# Changing a minibinder against an archaeal alpha hydrolase

The binder covers a mostly helical patch on an alpha hydrolase from Archaea. This surface is rich in aspartate and glutamate, with a few nonpolar side chains among them and a short stretch of loop alongside.

Target sequence: MEEVALLSSGGKDSSLAAFILKKLGYEVKLVNVNFGILDSWKVVKEVAEKLNCKFSVLRLKRKIFDEACDIILEDGYPNNGIKFIHLRALEELARRNDKIGDGTRRDDKVPMLSLGEMRSIEDRFNVEYIAPLRGFGYKTVRDLSTRIFIIEEGEDITKGDYEAELREELPLTLFPKHKQSRVVGVKEHV

Starting binder, 66 residues: MRVNLTGMSQEELYRFYFEVRAQEKARAARGLATPLSEEDDLTLMRALRRAIRRGGVKEELIVDLN

Here is the predicted structure of the unmutated complex.
């Protein structure tokens, strides 16, 4: 049985990606990117336990965090900085794993990889990049996730996404308000 | 070296932050060494980001560099 190292925030997208990969016969290891600023990885560990997935923390170098902060300050919004972190995380996974992935959707603006970026990572590291939700938009992902998972939603939900630690070092006004979701269980009928 | 951020507004801190980055980029383009070590650069830039996040420096803030 082959293993996929899957980047996870503990939200519905990465959790649905993990669910699909398990149904396809993969072993799934959820990996949370953490810079050592918060212990937000603990939330993702709980999600991995509920999904019966392996779990690890990817501790990226603080220099990567600092560069992302530079990008966000220059831009005045977070998207390119978040994309930068995501690419660095995928590269680090690619050094250690044969199959890597994430929960990005067709309609994500960030941190979705372009076709060129996907090919570049696969070629440079001789790995397979798997994005199981790439063919789905937010409506399909929401509909499937709500059938499968027990989900908490809100603007103040603690999660292991990239913004969690970035908000500790950057003005909060740079981050648009949006609903966040966290998987807290798997529904019985699935 | 001591960098005095005391009393700087958020706008002044942004300008200083980007001036430091612009000078580093300009020197790198000419093949010149940067004036700060990697450690000193991180120390200064983190202090600047934190001051920006707080909305400015209301009391004394001096950053000690090597």
């Amino acid at each position: 049985m082959e293993e996929v190292a899957l980047l996870s925030s503990g939200g519905k997208d990465s959790s649905l990606a993990a669910f699909i990969l398990k149904k396809l016969g993969y072993e799934v290891k959820l990996v949370n990117v953490n810079f050592g600023i918060l212990d937000s990885w603990k939330v993702v560990k709980e999600v991995a336990e509920k999904l019966n997935c392996k779990f690890s923390v990817l501790r990226l170098k603080r220099k990567i965090f600092d560069e992302a902060c530079d990008i966000i300050l220059e831009d005045g919004y977070p998207n390119n900085g978040i994309k930068f972190i995501h690419l660095r995380a995928l590269e680090e996974l690619a050094r250690r794993n044969d199959k890597i992935g994430d929960g990005t959707r067709r309609d994500d603006k960030v941190p979705m990889l372009s076709l060129g970026e996907m090919r570049s990572i696969e070629d440079r590291f001789n790995v397979e990049y798997i994005a199981p939700l790439r063919g789905f938009g937010y409506k399909t992902v929401r509909d499937l996730s709500t059938r499968i998972f027990i989900i908490e939603e809100g603007e103040d939900i603690t999660k292991g996404d990239y913004e969690a630690e970035l908000r500790e070092e950057l003005p909060l006004t740079l981050f648009p308000k949006h609903k966040q979701s966290r998987v807290v269980g798997v529904k019985e009928h699935v | 070296m001591r960098v005095n951020l005391t009393g700087m507004s958020q706008e002044e801190l942004y300008r200083f932050y980007f001036e430091v980055r612009a000078q580093e980029k300009a020197r790198a383009a000419r093949g010149l060494a940067t004036p700060l070590s990697e450690e000193d650069d991180l120390t200064l830039m983190r202090a600047l980001r934190r001051a920006i996040r707080r909305g400015g420096v209301k009391e004394e803030l001096i950053v000690d560099l090597n």

All structures here are computed, and each effect comes from comparing how predicted interfaces score, with nothing measured.

At the start, the binder's first helix presents Y14, Y17, F18 and R21 to the target helix that carries D70, L73 and E74. Its second helix presents R46, R49, R50, I52 and R53, which together reach from target R62 and D66 across to the target segment R167 to P171. Each variant is compared with the parent sequence, meaning the best design so far, and all changes are in the binder.

1. What does R53E, a charge reversal in the second helix, do? It is expected to reduce affinity greatly. In the parent sequence, R53 hydrogen bonds to the backbone of target R167 and L170 and lies against E168, E169, L170 and P171. With glutamate, the model cannot place the binder reliably. Glutamate cannot donate those hydrogen bonds, and its acidic neighbours on the target probably repel it.

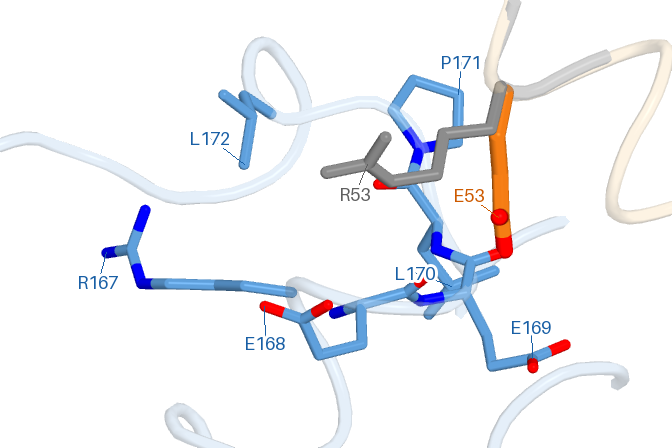
R53E is laid onto the parent pose beside target R167 to L172, with the old side chain gray, the new one orange and target residues blue. Throughout, dashed lines are the polar contacts of just the one model drawn; the discussion ignores those that don't recur across predictions.

2. How does the binder fare with R49M, also in the second helix? By the model, it is far less likely to bind. R49 forms a salt bridge with target D66 and rests on C69 and L73, although it also sits near the target's positive R62. The variant has no dependable pose. Methionine offers a long nonpolar chain without the charged tip, which suggests that packing alone is not enough here.

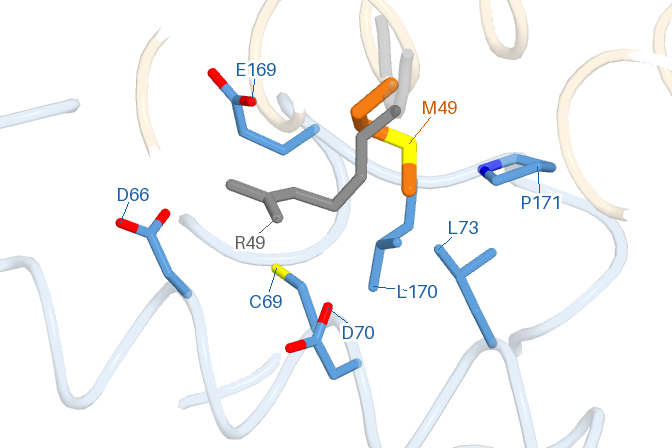
R49M is overlaid on the parent pose near target D66, C69, L73 and E169.

3. Does F18L, in the first helix, make a difference? The change is predicted to be neutral, and the parent sequence stays. F18 touches target L73 and E74, whereas leucine keeps only E74. Meanwhile, binder Y14 gains a hydrogen bond to the backbone of target L73, and binder R21 gains packing on target D70 and a salt bridge with E74. These gains may offset the lost contact.

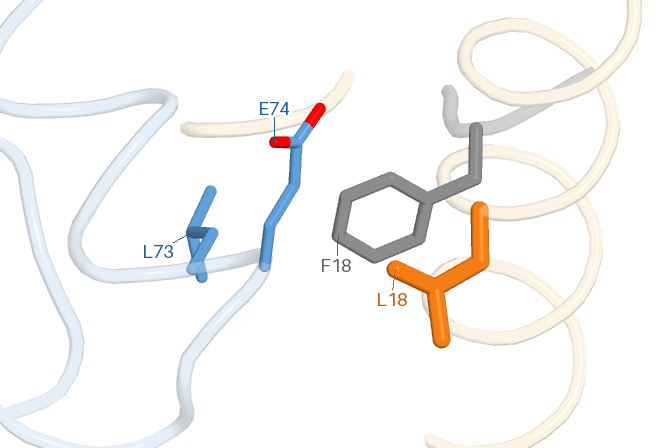
F18L is shown with target L73 and E74.

4. What follows from R53L, which brings in a nonpolar side chain? This variant is inferior by the score, and its placement is uncertain. Leucine could in principle cover some of the surface around target P171, but its side chain cannot make arginine's hydrogen bonds to the target backbone. Removing those bonds and the positive charge seems costly even when no negative charge is added.

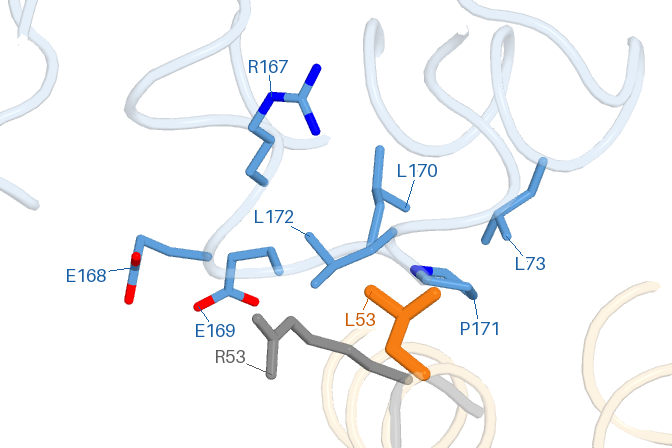
R53L is superimposed on the parent pose next to target R167 to L172.

5. What happens when F18D puts an acid in the first helix? The change is predicted to be highly deleterious. The ring that lies on target L73 and E74 is gone, and no convincing complex emerges. Unlike leucine, aspartate offers little nonpolar surface, and it would bring a negative charge close to target E74, so both effects probably contribute.

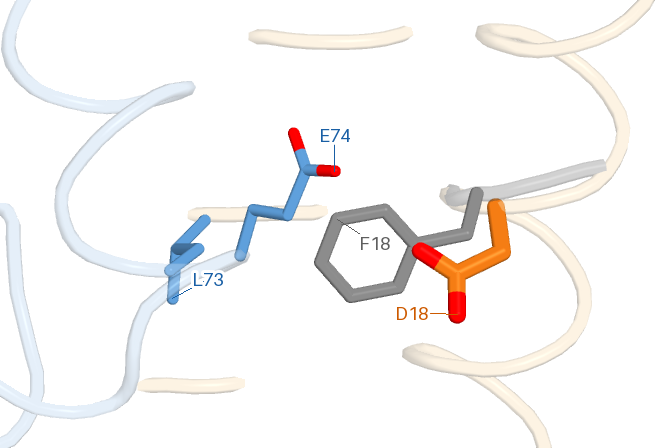
F18D is laid onto the parent pose beside target L73 and E74.

6. How does R53Q, with its neutral amide, compare? It is far inferior by the score, and the model gives it no trustworthy pose. Glutamine can donate hydrogen bonds, but it is shorter than arginine and uncharged. It may fall short of the backbone at target R167 and L170, and it offers no countercharge to target E168 and E169.

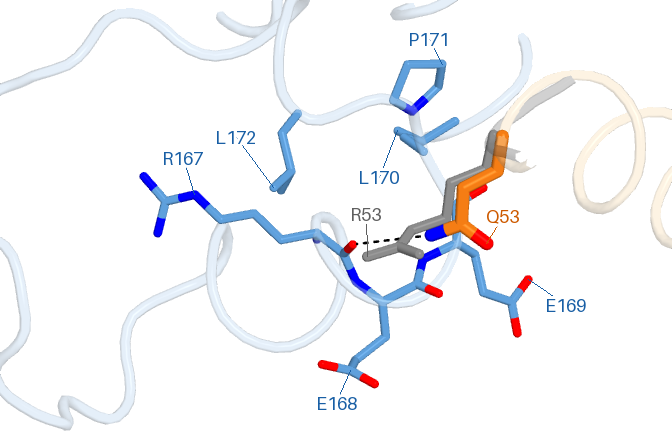
R53Q appears with target R167 to L172.

7. What is the effect of Y17F in the first helix? A large reduction in affinity is expected. Y17 hydrogen bonds to target D70 while its ring rests against D70 and L73. Phenylalanine keeps the ring and lacks only the hydroxyl, yet the binder no longer docks with confidence. This points to the hydrogen bond as an important anchor.

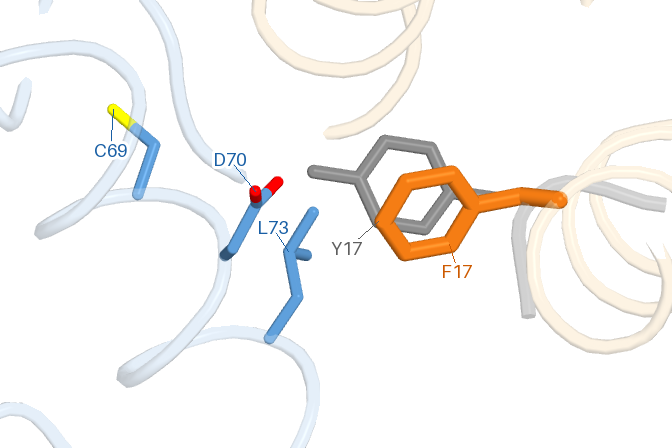
Y17F is overlaid on the parent pose with target C69, D70 and L73.

8. And Y14N, one helical turn earlier? It is predicted to be harmful. Y14 lies against target L73, which the smaller asparagine only grazes. Binder R21 gains packing on target D70, but this apparently does not make up for leaving the nonpolar leucine less well covered.

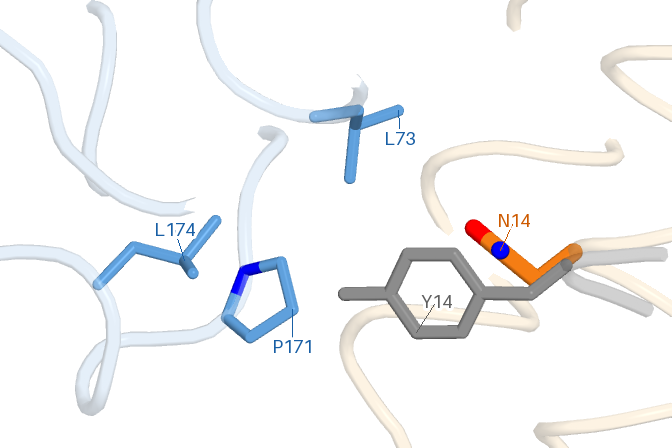
Y14N is shown near target L73, P171 and L174.

9. What does Y17K do by trading a ring for a positive charge? The model makes this variant much less likely to bind and leaves its position unresolved. Lysine might pair with target D70 in principle, but it is flexible and lacks tyrosine's flat surface for D70 and L73. Together with Y17F, this suggests that the site favors ring and hydroxyl in combination.

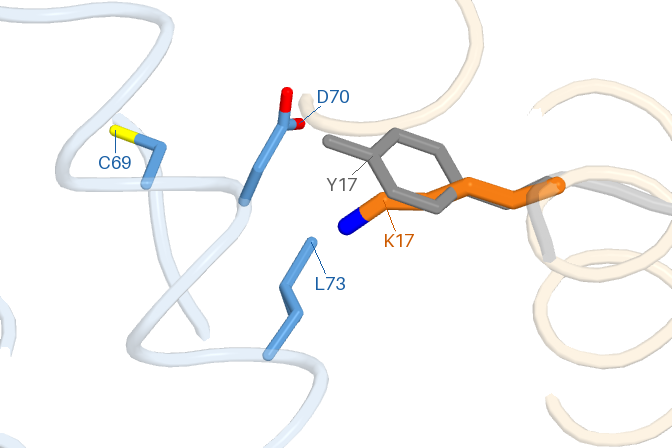
Y17K is placed on the parent pose beside target C69, D70 and L73.

10. How does the double change R46H+R49Q in the second helix turn out? It is predicted to be very harmful. Both arginines sit near target R62, so replacing them could ease repulsion, but the salt bridge from R49 to target D66 goes too, and no reliable pose remains. The two changes cannot be separated here, although R49M shows that replacing R49 alone can be enough for a large drop.

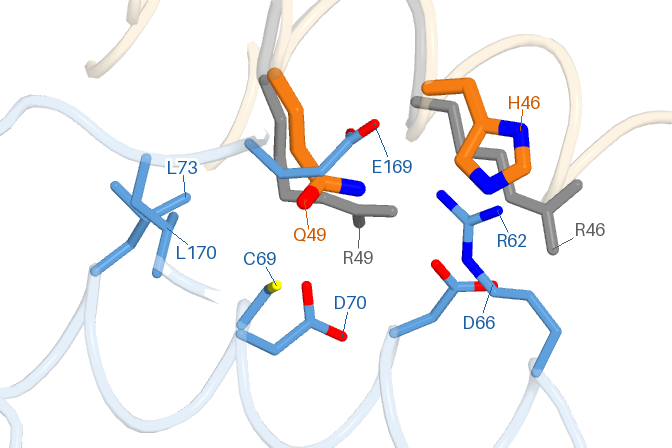
R46H+R49Q is laid onto the parent pose near target R62, D66, C69 and L73.

11. Where does F18V leave the design? It is expected to reduce affinity. Valine makes no lasting contact with the target, whereas phenylalanine reaches L73 and E74. Binder Y14 gains a hydrogen bond to the backbone of target L73 and binder K25 gains a salt bridge with target E74, but binder R53 loses its packing on target P171. Since leucine is tolerated, valine is probably too short, and its branching also suits a helix less well.

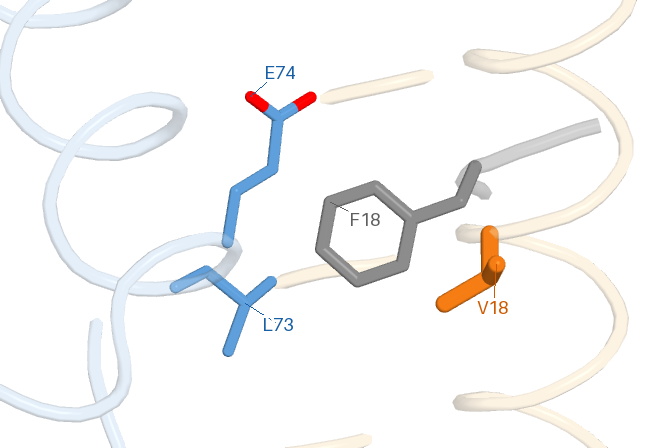
F18V appears beside target L73 and E74.

12. Does E60P, in a binder loop, matter? It is predicted to be beneficial, and this variant becomes the parent sequence. Neither glutamate nor proline has a steady contact with the target, and the only gain is packing between binder R21 and target D70. Proline may stiffen the loop, or losing a negative charge may help against an acidic surface, but the contacts do not settle the cause.

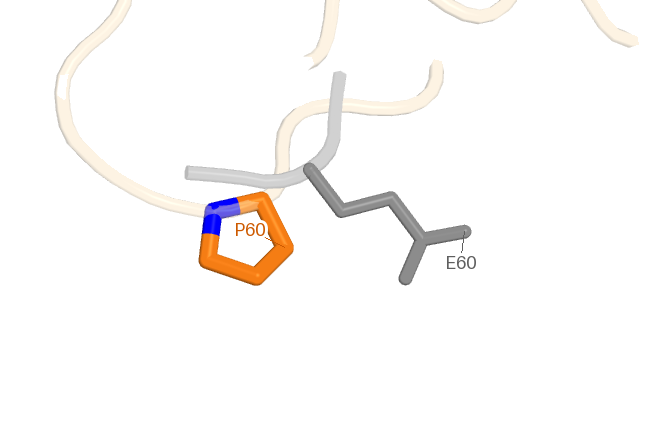
E60P is shown with no target residue close enough to draw.

13. With P60 in place, what does D64E in the binder's second strand do? The change is predicted to be harmless but brings no gain, so it is not kept. Neither side chain engages the target consistently. Lengthening such a residue by one carbon while preserving its charge would be expected to matter little.

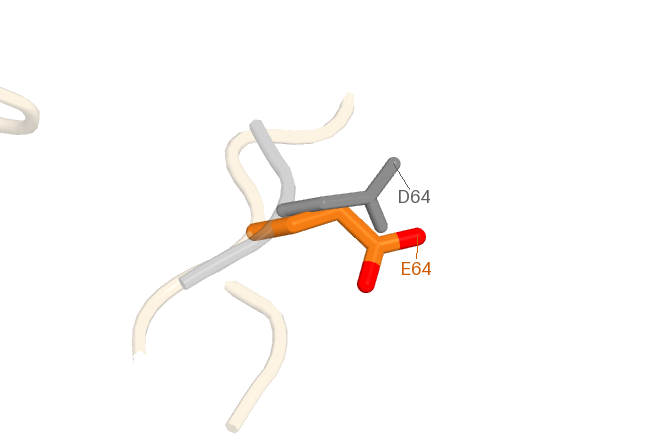
D64E is shown without target residues, as none lies near enough.

14. How does this parent sequence respond to R49N? The variant is inferior by the score. In the parent sequence, R49 forms salt bridges with target D66 and E169 and lies on C69 and L73. With asparagine, the binder adopts a different pose, in which N49 hydrogen bonds to target T140 and the backbone of G135 and G137, and touches F136 and T140. These contacts belong to another patch, which suggests that the original pose depends on the arginine.

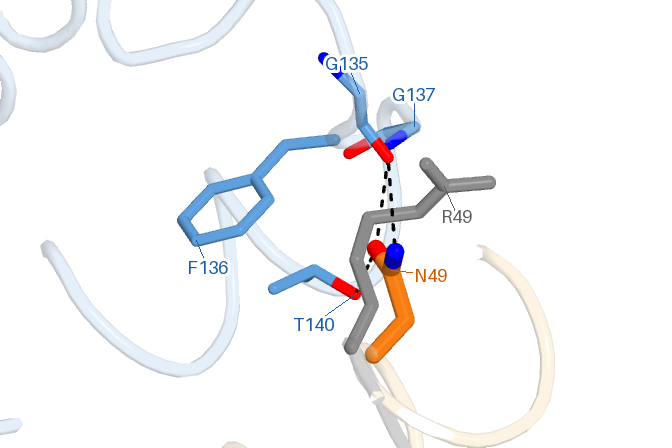
R49N is shown with the parent binder laid onto the new pose, near target G135, F136, G137 and T140.

15. What comes of R46Y+L61Q, one change in the second helix and one in a loop? The pair is expected to enhance affinity, and both are carried forward. In the parent sequence, R46 presses against the like-charged target R62 and has both packing and a salt bridge with target E169. Tyrosine gives up E169, keeps the packing on R62 without the repulsion, and hydrogen bonds to target D66. Position 61 has no steady target contact before or after. Elsewhere, binder F18 gains packing on target D70 and binder K25 gains salt bridges with target E67 and D70, while binder R49 loses its packing on target L73 and binder R50 its salt bridge with target E169. Tyrosine offers the more visible explanation, but neither change is tested alone.

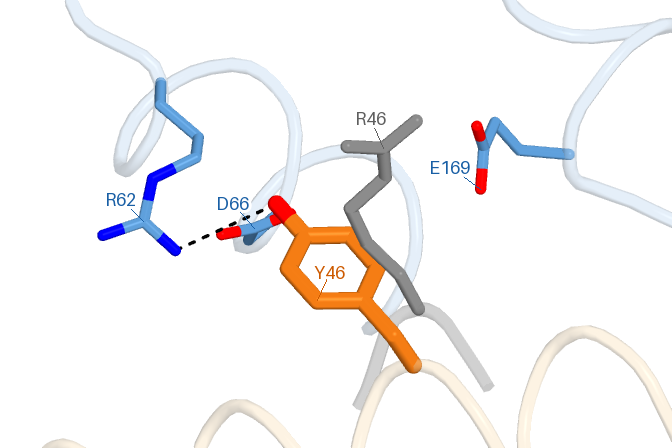
R46Y is shown with target R62, D66 and E169.

16. What about L36A, which shortens a side chain in the second helix? It is predicted to be helpful and joins the parent sequence. Neither leucine nor alanine makes a persistent contact with the target, so the contacts do not explain the gain. An indirect effect on how the helix sits is possible.

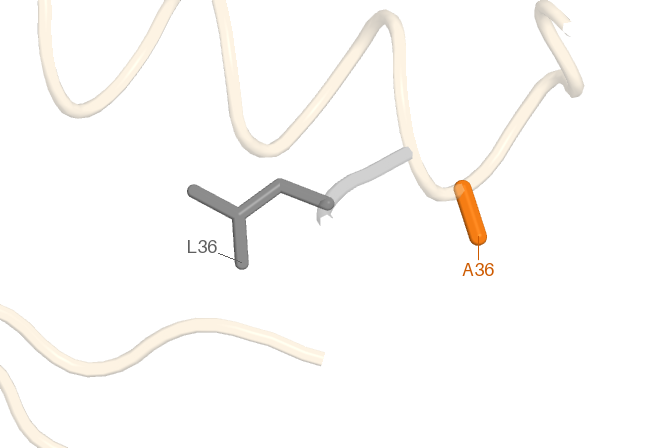
L36A is shown with the parent binder laid onto the new pose and no target residue near enough to draw.

17. How does R49N fare in this updated background? It is predicted to be strongly deleterious. R49 now forms salt bridges with target D66 and E169 and rests against C69, E169 and L170, still close to R62. With asparagine, the model finds no credible placement. As with methionine and glutamine, the likely cause is the loss of a long, positive side chain between the target's acids.

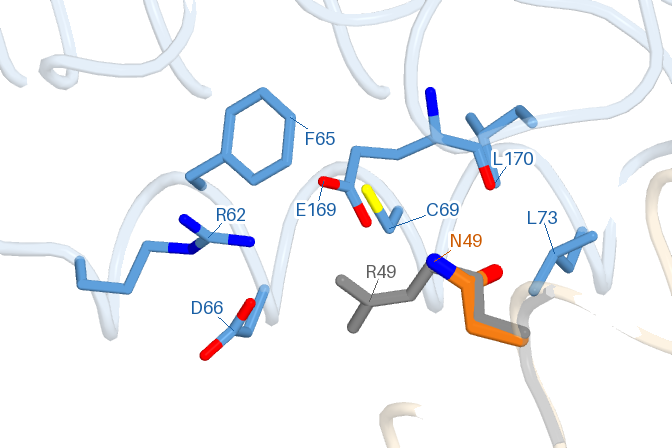
R49N is overlaid on the parent pose near target R62, D66, C69, E169 and L170.

The best design overall is L36A+R46Y+E60P+L61Q. It is far superior to the start by the score, and its interface is predicted with confidence.

Final sequence: MRVNLTGMSQEELYRFYFEVRAQEKARAARGLATPASEEDDLTLMYALRRAIRRGGVKEPQIVDLN

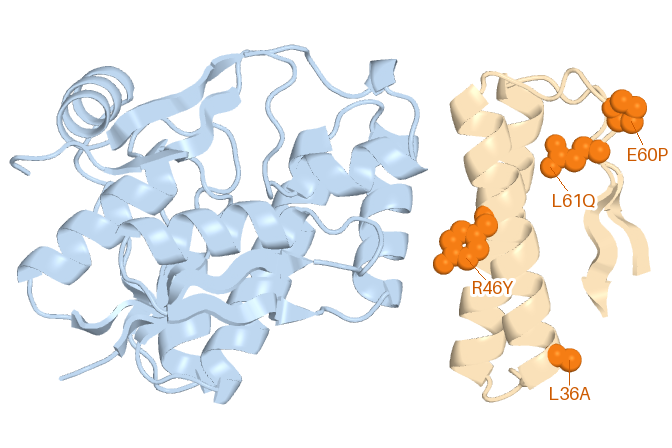
The final complex has the target in pale blue and the binder in pale orange, with side chains that differ from the start as orange spheres.

Against this acidic surface, the predictions favor keeping the arginines at binder positions 49 and 53. R49 links target D66 and E169, while R53 hydrogen bonds to the target backbone at R167 and L170. Every replacement tried at either position is predicted to weaken binding. Position 46 faces the target's own R62, and the favored design has an uncharged tyrosine there, introduced together with Q61. In the final model, Y46 both packs against and hydrogen bonds to R62. Binder M45 and I52 add packing on target D66 and P171, respectively, though neither is tested.

On the first helix, the predictions favor tyrosine at 17, with its hydroxyl on target D70, and bulky side chains near target L73 and E74: tyrosine at 14, and phenylalanine or leucine at 18. Binder R21 and K25, also untested, form salt bridges with target D70, and K25 reaches E67 as well. Away from the interface, P60 and A36 are favored for reasons that remain unclear. The predictions argue against acids at binder positions 18 and 53, short side chains at 14 and 18, losing the tyrosine at 17, and trading R49 or R53 for an uncharged residue.